Mutations in an antibody Fv modelled against a DUF4288 protein

The target was a DUF4288 domain-containing protein from Kangiellaceae.

Target sequence: MKVFVIETHLLGGEQDHGVFECQENAQKYIEQNDSLHGSPEVLQLTVIGHIEQIGVVYAASSYDAEQDLLFFESVYGNRDDAQQAAGANGLVLRRKIIKKSDF

Starting Fv, numbered sequentially along each chain: VH: QVQLQESGPGLVKPSETLSLTCTVSGYSITSRYNRGWIRQPPGKGLEWIGSIDHSGKTYYNPSLKTRVTISVDTSKNQFSLKLSSVTAADTAVYYCARGNLFNEYPFGPPLPLFYIWGQGTMVTVSS VL: QSALTQPPSASGSPGQSVTISCTGTSSDIGRYDFVSWYQQHPGKAPKLMIYEVDGRMSGVPDRFSGSKSGNTASLTVSGLQAEDEADYYCSSGAGGSGLVFGGGTKLTVL

The two are predicted to dock like this:
Amino acid sequence: MKVFVIETHLLGGEQDHGVFECQENAQKYIEQNDSLHGSPEVLQLTVIGHIEQIGVVYAASSYDAEQDLLFFESVYGNRDDAQQAAGANGLVLRRKIIKKSDF
Amino acid sequence: QVQLQESGPGLVKPSETLSLTCTVSGYSITSRYNRGWIRQPPGKGLEWIGSIDHSGKTYYNPSLKTRVTISVDTSKNQFSLKLSSVTAADTAVYYCARGNLFNEYPFGPPLPLFYIWGQGTMVTVSS
Amino acid sequence: QSALTQPPSASGSPGQSVTISCTGTSSDIGRYDFVSWYQQHPGKAPKLMIYEVDGRMSGVPDRFSGSKSGNTASLTVSGLQAEDEADYYCSSGAGGSGLVFGGGTKLTVL
Repeated sequence: MKVFVIETHLLGGEQDHGVFECQENAQKYIEQNDSLHGSPEVLQLTVIGHIEQIGVVYAASSYDAEQDLLFFESVYGNRDDAQQAAGANGLVLRRKIIKKSDF
Repeated sequence: QVQLQESGPGLVKPSETLSLTCTVSGYSITSRYNRGWIRQPPGKGLEWIGSIDHSGKTYYNPSLKTRVTISVDTSKNQFSLKLSSVTAADTAVYYCARGNLFNEYPFGPPLPLFYIWGQGTMVTVSS
Repeated sequence: QSALTQPPSASGSPGQSVTISCTGTSSDIGRYDFVSWYQQHPGKAPKLMIYEVDGRMSGVPDRFSGSKSGNTASLTVSGLQAEDEADYYCSSGAGGSGLVFGGGTKLTVL
């Protein structure tokens, strides 16, 4: 299953840019939200692992203690796979996929 | 390891401005995280006061918005709270905290999540 | 008055399970999947235990679990231990402004 996320090319603690069903709505979100810093782009990802709940994915970020930074890893179909990717002190966010009709 | 420590006067007179500072330590760059203030009146629950994000944008509890200012001093690795026109109702333990700010795309304002907290400082408002 | 309603107290014996409720409205708990649970021991800062309804923070035992149904969120503590005696606060997103908290529940381990 493929989803679309917004990549800002920024590093740090702010990582929630939403997960979209279609590229067009992710692009419209970029155009409507001047608060997105950096050079925002739509990134297509394949959802990794078994999908636990239809319409829900888990975004994982790992933590680098030396830099005090979170790094986005990917989107996963279940919390266990996302938590394994995030590791200790990483962050796992449950995200409803934003449907075409929701925009 | 990142640590937060609140500092400021423990006693403030009515009608004056409460001013607190949160000092961040532990080799971190705080500019990329959300920073906030939460308070707890004695024997009562928690109240979110406000937050400041990495870009300097502030978010305030509507019930306090007209009296609150949150700011950052990156040269001192500090962020601060000012609460004007205080009354006895502002007597509380004040906590600073750090975490992430989560947007509810596309429909809502950002929602703060705080997972590193200071130890808290008691501020009493009394004549 | 708190925006979210919790029972003022809860109790259980060691090894038992206890569930603490957190009731809001369609404008907070019912609107957002952003329920958090904080544990607070006397004289200490709150500790984030559960976030986004059911996500466990690193280092939190799996005997702590969260859920929600409609406008009510729940924290379940199974296998109660003496150190679980604390105050527990729920929080949720609120329309327009970030966070609201529950009034707190004092959990006593008998």

All structures and binding outcomes here were predicted by computation, and none was measured in an assay.

Mutant 1. The mutation was Y to N at VH position 105, in CDR-H3. The tyrosine had hydrogen-bonded to the backbone of target D16 and H17 and lain against H17, G18 and Y29. Computed binding was essentially unchanged, and the starting Fv remained the working design. N105 held no lasting contact, but VH E104 formed a salt bridge with target K96, which may have offset the loss.

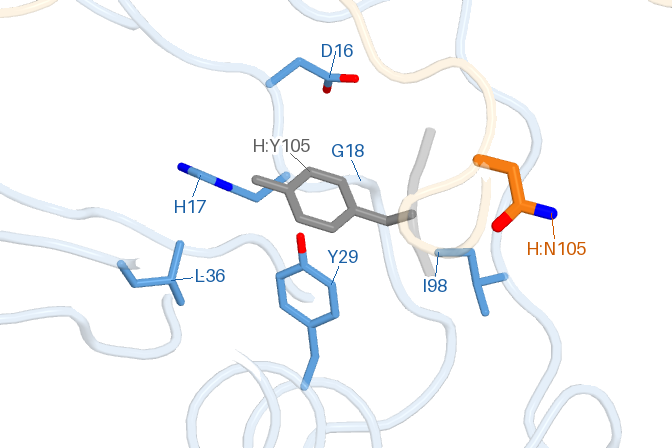
Y to N at VH position 105 with target D16, H17, G18 and Y29, showing the old side chain in gray, the new one in orange and target residues in blue. Throughout, dashed lines are the polar contacts of just the one model drawn; a bond that most other predictions lack is treated as absent in the text.

Mutant 2. P was changed to K at VH position 110, a CDR-H3 site with no stable target contact. Computed binding went up, and this became the working design. K110 formed a salt bridge with target E14, whose backbone also hydrogen-bonded to that of VH R32. Pairing a positive side chain with this acidic loop residue probably explained the gain.

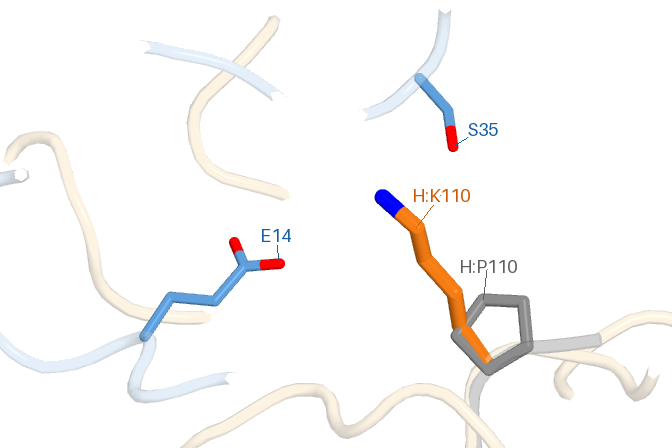
P to K at VH position 110, with target E14 and S35.

Mutant 3. Two CDR-H3 mutations were combined, F to I at VH position 102 and N to D at 103. F102 had rested on target L91 and L93, and N103 had hydrogen-bonded to target D16. The pair raised computed binding and was kept. I102 retained only the L93 contact, while D103 hydrogen-bonded to target Y29, against which VH P106 now packed. The loop seemed to have settled differently, but neither mutation could be credited alone.

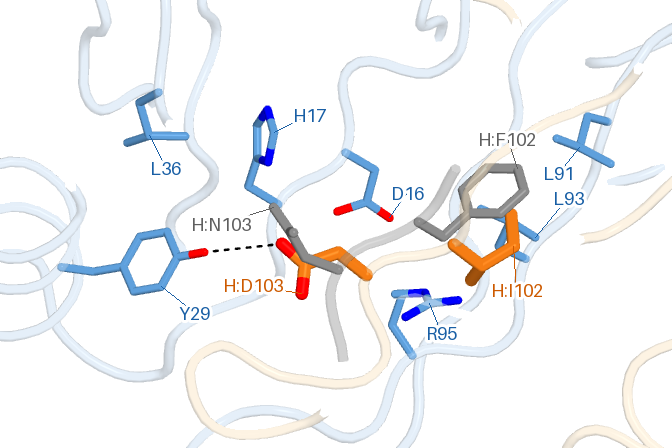
F to I at VH position 102 and N to D at 103, with target D16, Y29, L91 and L93.

Mutant 4. VL received Y to L at framework position 51 and S to Q at position 58, in CDR-L2. Y51 had packed against target V92 and hydrogen-bonded to its backbone, whereas S58 only grazed target G87 to N89. Computed binding held level, so neither was adopted. L51 merely brushed the target, but Q58 reached Q83, G87 and A88, hydrogen-bonding to the backbone of the first two. The loss and gain may have cancelled.

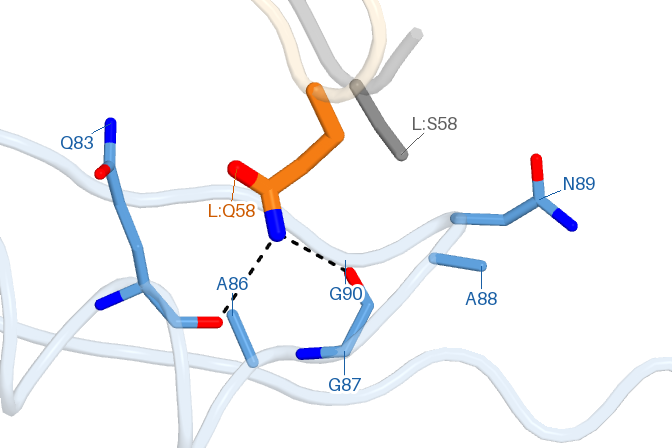
S to Q at VL position 58, with target Q83, G87 and A88.

Mutant 5. The mutations were L to V at VH position 113, in CDR-H3, and G to A at VL position 55, in CDR-L2. The old residues had lightly touched target L91 and R79, respectively. Computed binding went down, and the pair was dropped. V113 no longer reached the target, and A55 stayed marginal. Such small contact changes did not explain the decline.

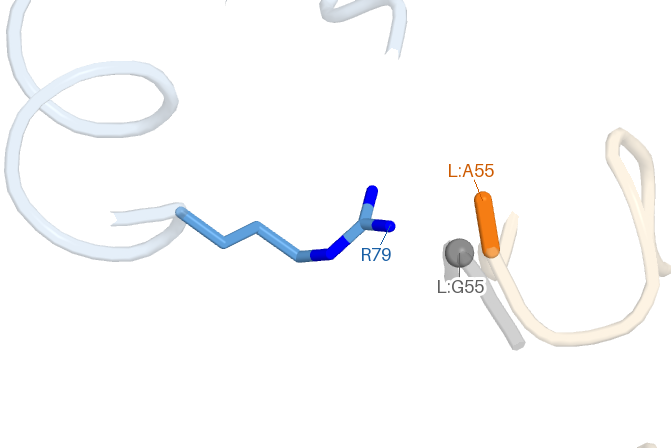
G to A at VL position 55, with target R79.

Mutant 6. Y to N at VH position 105 was tested again, now that the tyrosine lay against target K96 and I98. No appreciable change in computed binding followed, and the working design stood. N105 made no persistent contact, while VH F107 picked up target Y29. The tyrosine appeared dispensable, perhaps because its neighbours could compensate.

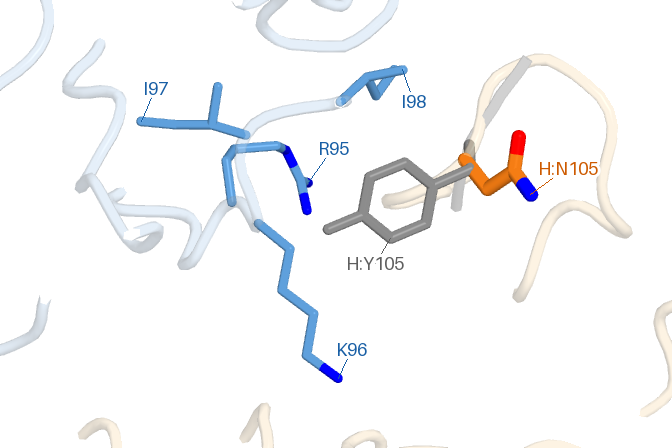
Y to N at VH position 105, with target K96 and I98.

Mutant 7. This mutant combined N to I at VH position 34 (CDR-H1), N to L at VH 100, Y to N at VH 105 and D to N at VL 28 (CDR-L1). N100 had skimmed target G13, E14, L70 and L91, Y105 had packed on K96 and I98, and the other two lacked stable contacts. Computed binding rose, and all four entered the working design. L100 packed against target L70 and L91, N105 against I98, VH P106 against G18, and VH F107 against Y29 and I98. I34 and N28 remained off the target, and VL salt bridges to target R94 and R95 were lost. Matching leucine to a hydrophobic patch was a plausible cause, though it was not isolated.

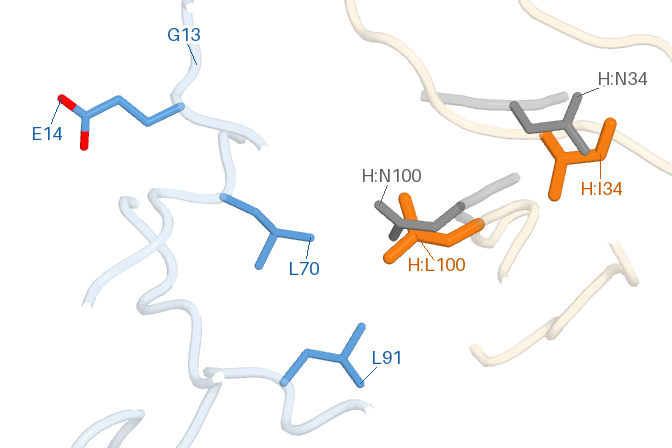
N to L at VH position 100 and N to I at 34, with target G13, E14, L70 and L91.

Mutant 8. N was replaced by M at VH position 105, where it had contacted target I98. This lowered computed binding and was discarded. M105 found no steady partner, and VH P106 and F107 lost target G18 and I98, respectively. Methionine may have unsettled the neighbouring packing, despite new contacts from VH D103.

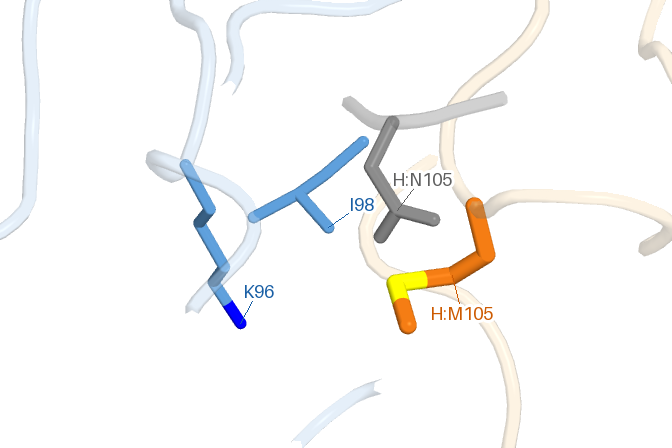
N to M at VH position 105, with target K96 and I98.

Mutant 9. VH carried Y to H at position 27 (CDR-H1) and P to R at 106, and VL carried D to E at 33 (CDR-L1) and S to Y at 58. Y27 had touched target E66 and Q67, and P106 had touched G18, Y29 and I98. D33 had grazed target R94, and S58 had hydrogen-bonded to the A88 backbone. Computed binding fell, and none was retained. H27 hydrogen-bonded to the backbone of target A65 and E66, R106 exchanged G18 for F20, and E33 stayed marginal. Y58 packed on A88 without a hydrogen bond. Losing that bond, or placing a charge among nonpolar residues, could have contributed.

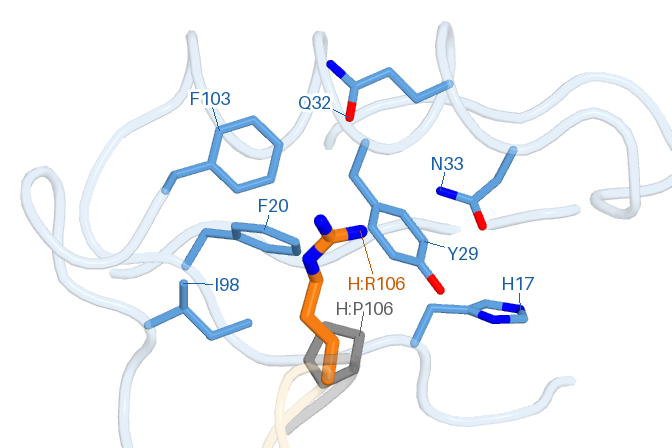
P to R at VH position 106, with target F20, Y29 and I98.

Mutant 10. The mutation was I to N at VH position 102, which sat against target L93. Computed binding stayed about the same, and isoleucine was kept. N102 still packed on L93 and added a hydrogen bond to target R95, suggesting that a polar bond could make up for lower hydrophobicity here.

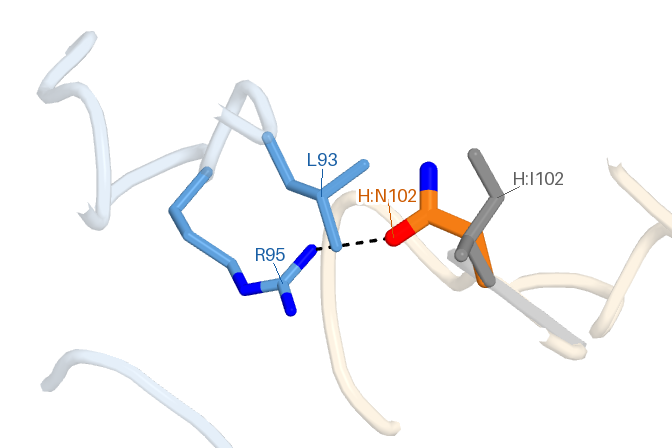
I to N at VH position 102, with target L93 and R95.

Mutant 11. Y was changed to T at VL position 51, where it had packed on target V92 and bonded to its backbone. Computed binding dropped, so the tyrosine stayed. T51 made no lasting contact and was probably too short to reach the strand. Leucine had also lost the hydrogen bond in mutant 4, but there Q58 may have compensated.

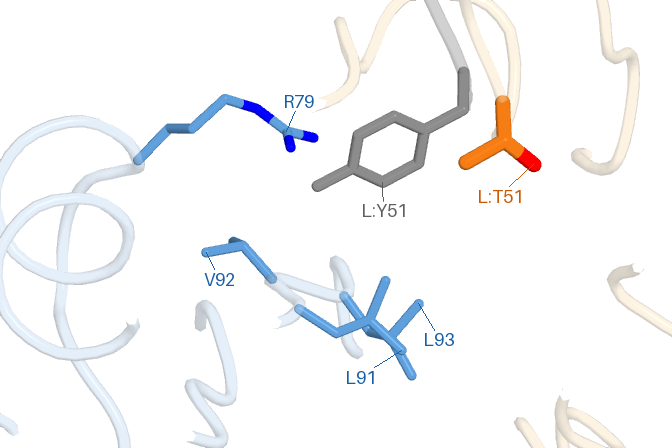
Y to T at VL position 51, with target L91, V92 and L93.

Mutant 12. G was changed to T at VH position 108, a CDR-H3 residue without a steady target contact. Computed binding went up, making this the working design. T108 also stayed off the target, and VH R32 lost target L11, so contacts did not account for the gain. Threonine may have restricted the flexibility of the loop.

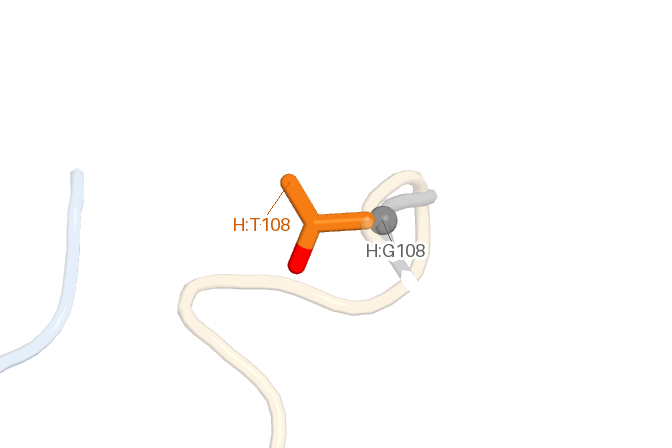
G to T at VH position 108, with no target residue close enough to draw.

Mutant 13. S to G at VH position 31 (CDR-H1) was paired with G to T at VL position 98 (CDR-L3). Neither old residue engaged the target. The pair left computed binding roughly where it was and was not adopted. G31 brushed target L69, T98 made no contact, and VH S28 lost its hydrogen bond to target D68, apparently at little cost.

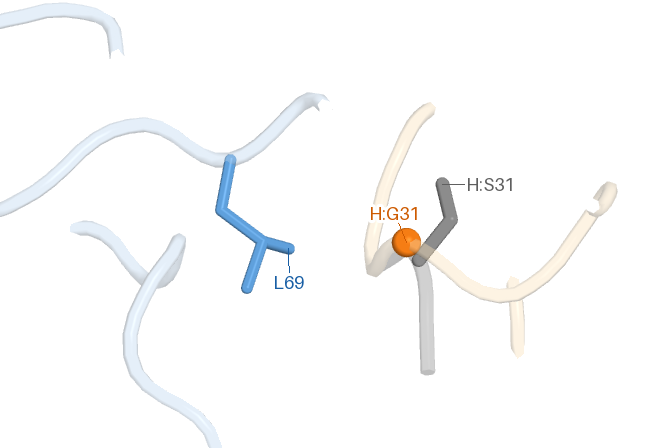
S to G at VH position 31, with target L69.

Mutant 14. G to T at VL position 98, which had no stable contact, was tested alone. Computed binding was similar, and the working design was unaltered. T98 likewise stayed clear of the target, probably lying outside the interface.

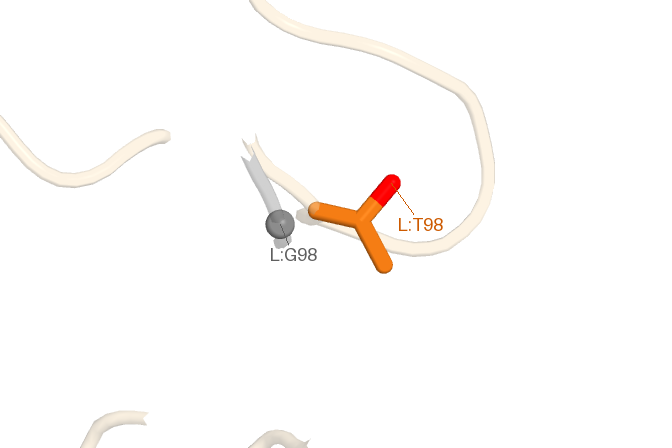
G to T at VL position 98, with no target residue close enough to draw.

Mutant 15. The VH mutations were S to G at position 31, R to S at 32, R to W at 35 and D to N at 103. R32 had formed a salt bridge with target E14, and D103 now had one with target R95. S31 and R35 had no steady contacts. Down went computed binding, and the set was dropped. S32 hydrogen-bonded to the backbone of target G12 to E14 and N103 to R95, while G31 and W35 stayed off the target. Neutral hydrogen bonds may have been poor replacements for the salt bridges, although VH L100 also lost target L70.

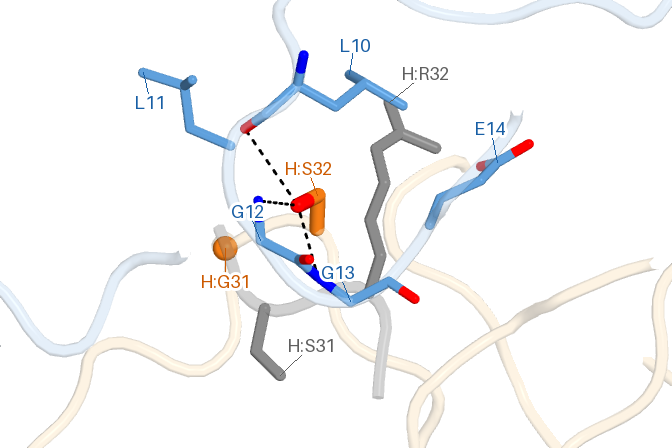
R to S at VH position 32 and S to G at 31, with target L10, G12, G13 and E14.

Mutant 16. S to E at VH position 28 (CDR-H1) accompanied G to N at VL position 55. S28 had hydrogen-bonded to target D68, and G55 had grazed target R79. Computed binding decreased, and neither was kept. E28 lost the contact, possibly repelled by D68. N55 packed on R79 and bonded to the target V92 backbone, but VL E52 lost its salt bridge with R79. Either mutation could have been responsible.

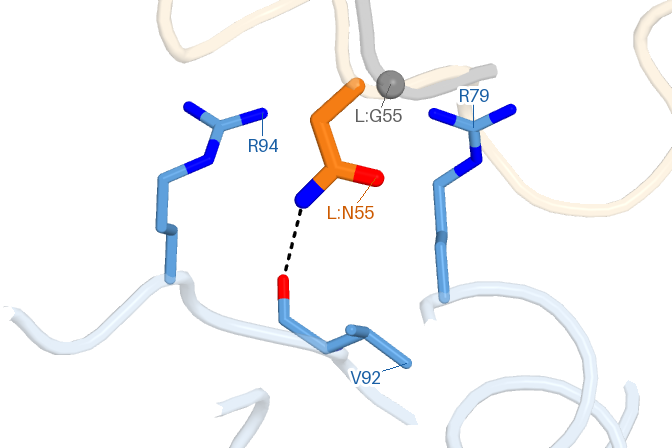
G to N at VL position 55, with target R79 and V92.

Mutant 17. The mutations were I to H at VH position 102 and N to Q at 105. I102 had packed against target Q15 and L93, and N105 against target I98. Together they reduced computed binding and were discarded. H102 only skimmed L93, and Q105 had no stable contact, so poorer packing at either site was a likely cause.

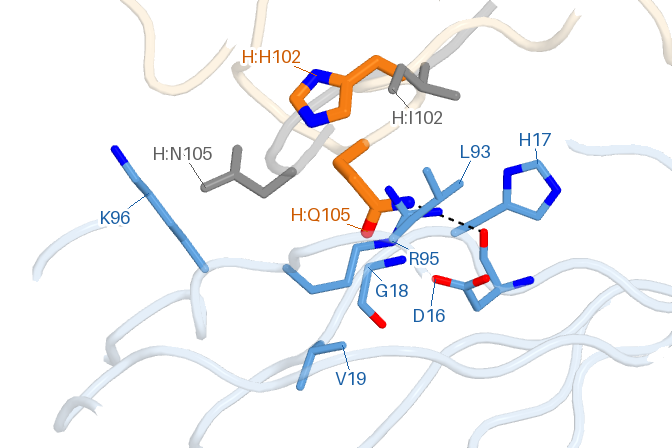
I to H at VH position 102 and N to Q at 105, with target L93, R95 and K96.

The best design was mutant 12, whose computed binding was far above that of the starting Fv and whose interface was predicted with confidence. It carried the mutations of mutants 2, 3, 7 and 12.

Final sequence: VH: QVQLQESGPGLVKPSETLSLTCTVSGYSITSRYIRGWIRQPPGKGLEWIGSIDHSGKTYYNPSLKTRVTISVDTSKNQFSLKLSSVTAADTAVYYCARGLLIDENPFTPKLPLFYIWGQGTMVTVSS VL: QSALTQPPSASGSPGQSVTISCTGTSSNIGRYDFVSWYQQHPGKAPKLMIYEVDGRMSGVPDRFSGSKSGNTASLTVSGLQAEDEADYYCSSGAGGSGLVFGGGTKLTVL

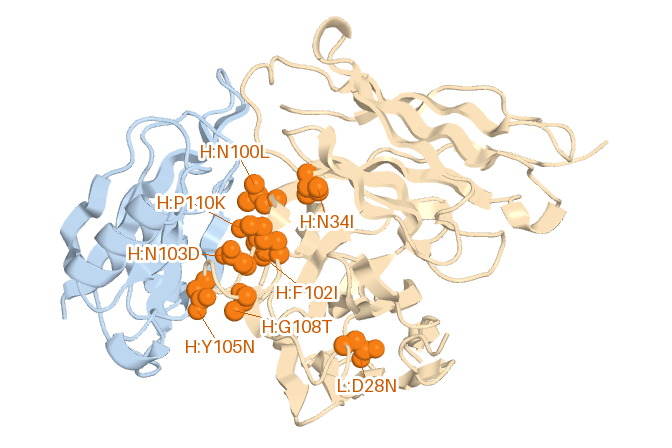
The final complex, with the target in pale blue, the Fv in pale orange and side chains that differ from the start as orange spheres.

The predictions favored a CDR-H3 that covered the target's nonpolar surface: VH L100 on L70 and L91, an isoleucine or asparagine at VH 102 on L93, and VH P106 and F107 on Y29 and I98. They also favored complementary charges. Acidic VH D103 and E104 and VL D33, E52 and D54 met target R95, K96 and R79, while basic VH R32 and R98 met target E14 and D68. Lysine at VH 110 and threonine at VH 108 each raised computed binding, though neither held a steady contact in the final model. VL Y51 supplied a long hydrogen-bond donor to the target V92 backbone.

The clearest changes to avoid in these predictions were threonine at VL 51 and methionine at VH 105. Removing the charges at VH 32 and 103, putting arginine at VH 106 or an acid at VH 28, and enlarging VL G55 were also disfavored, but only in combination with other mutations.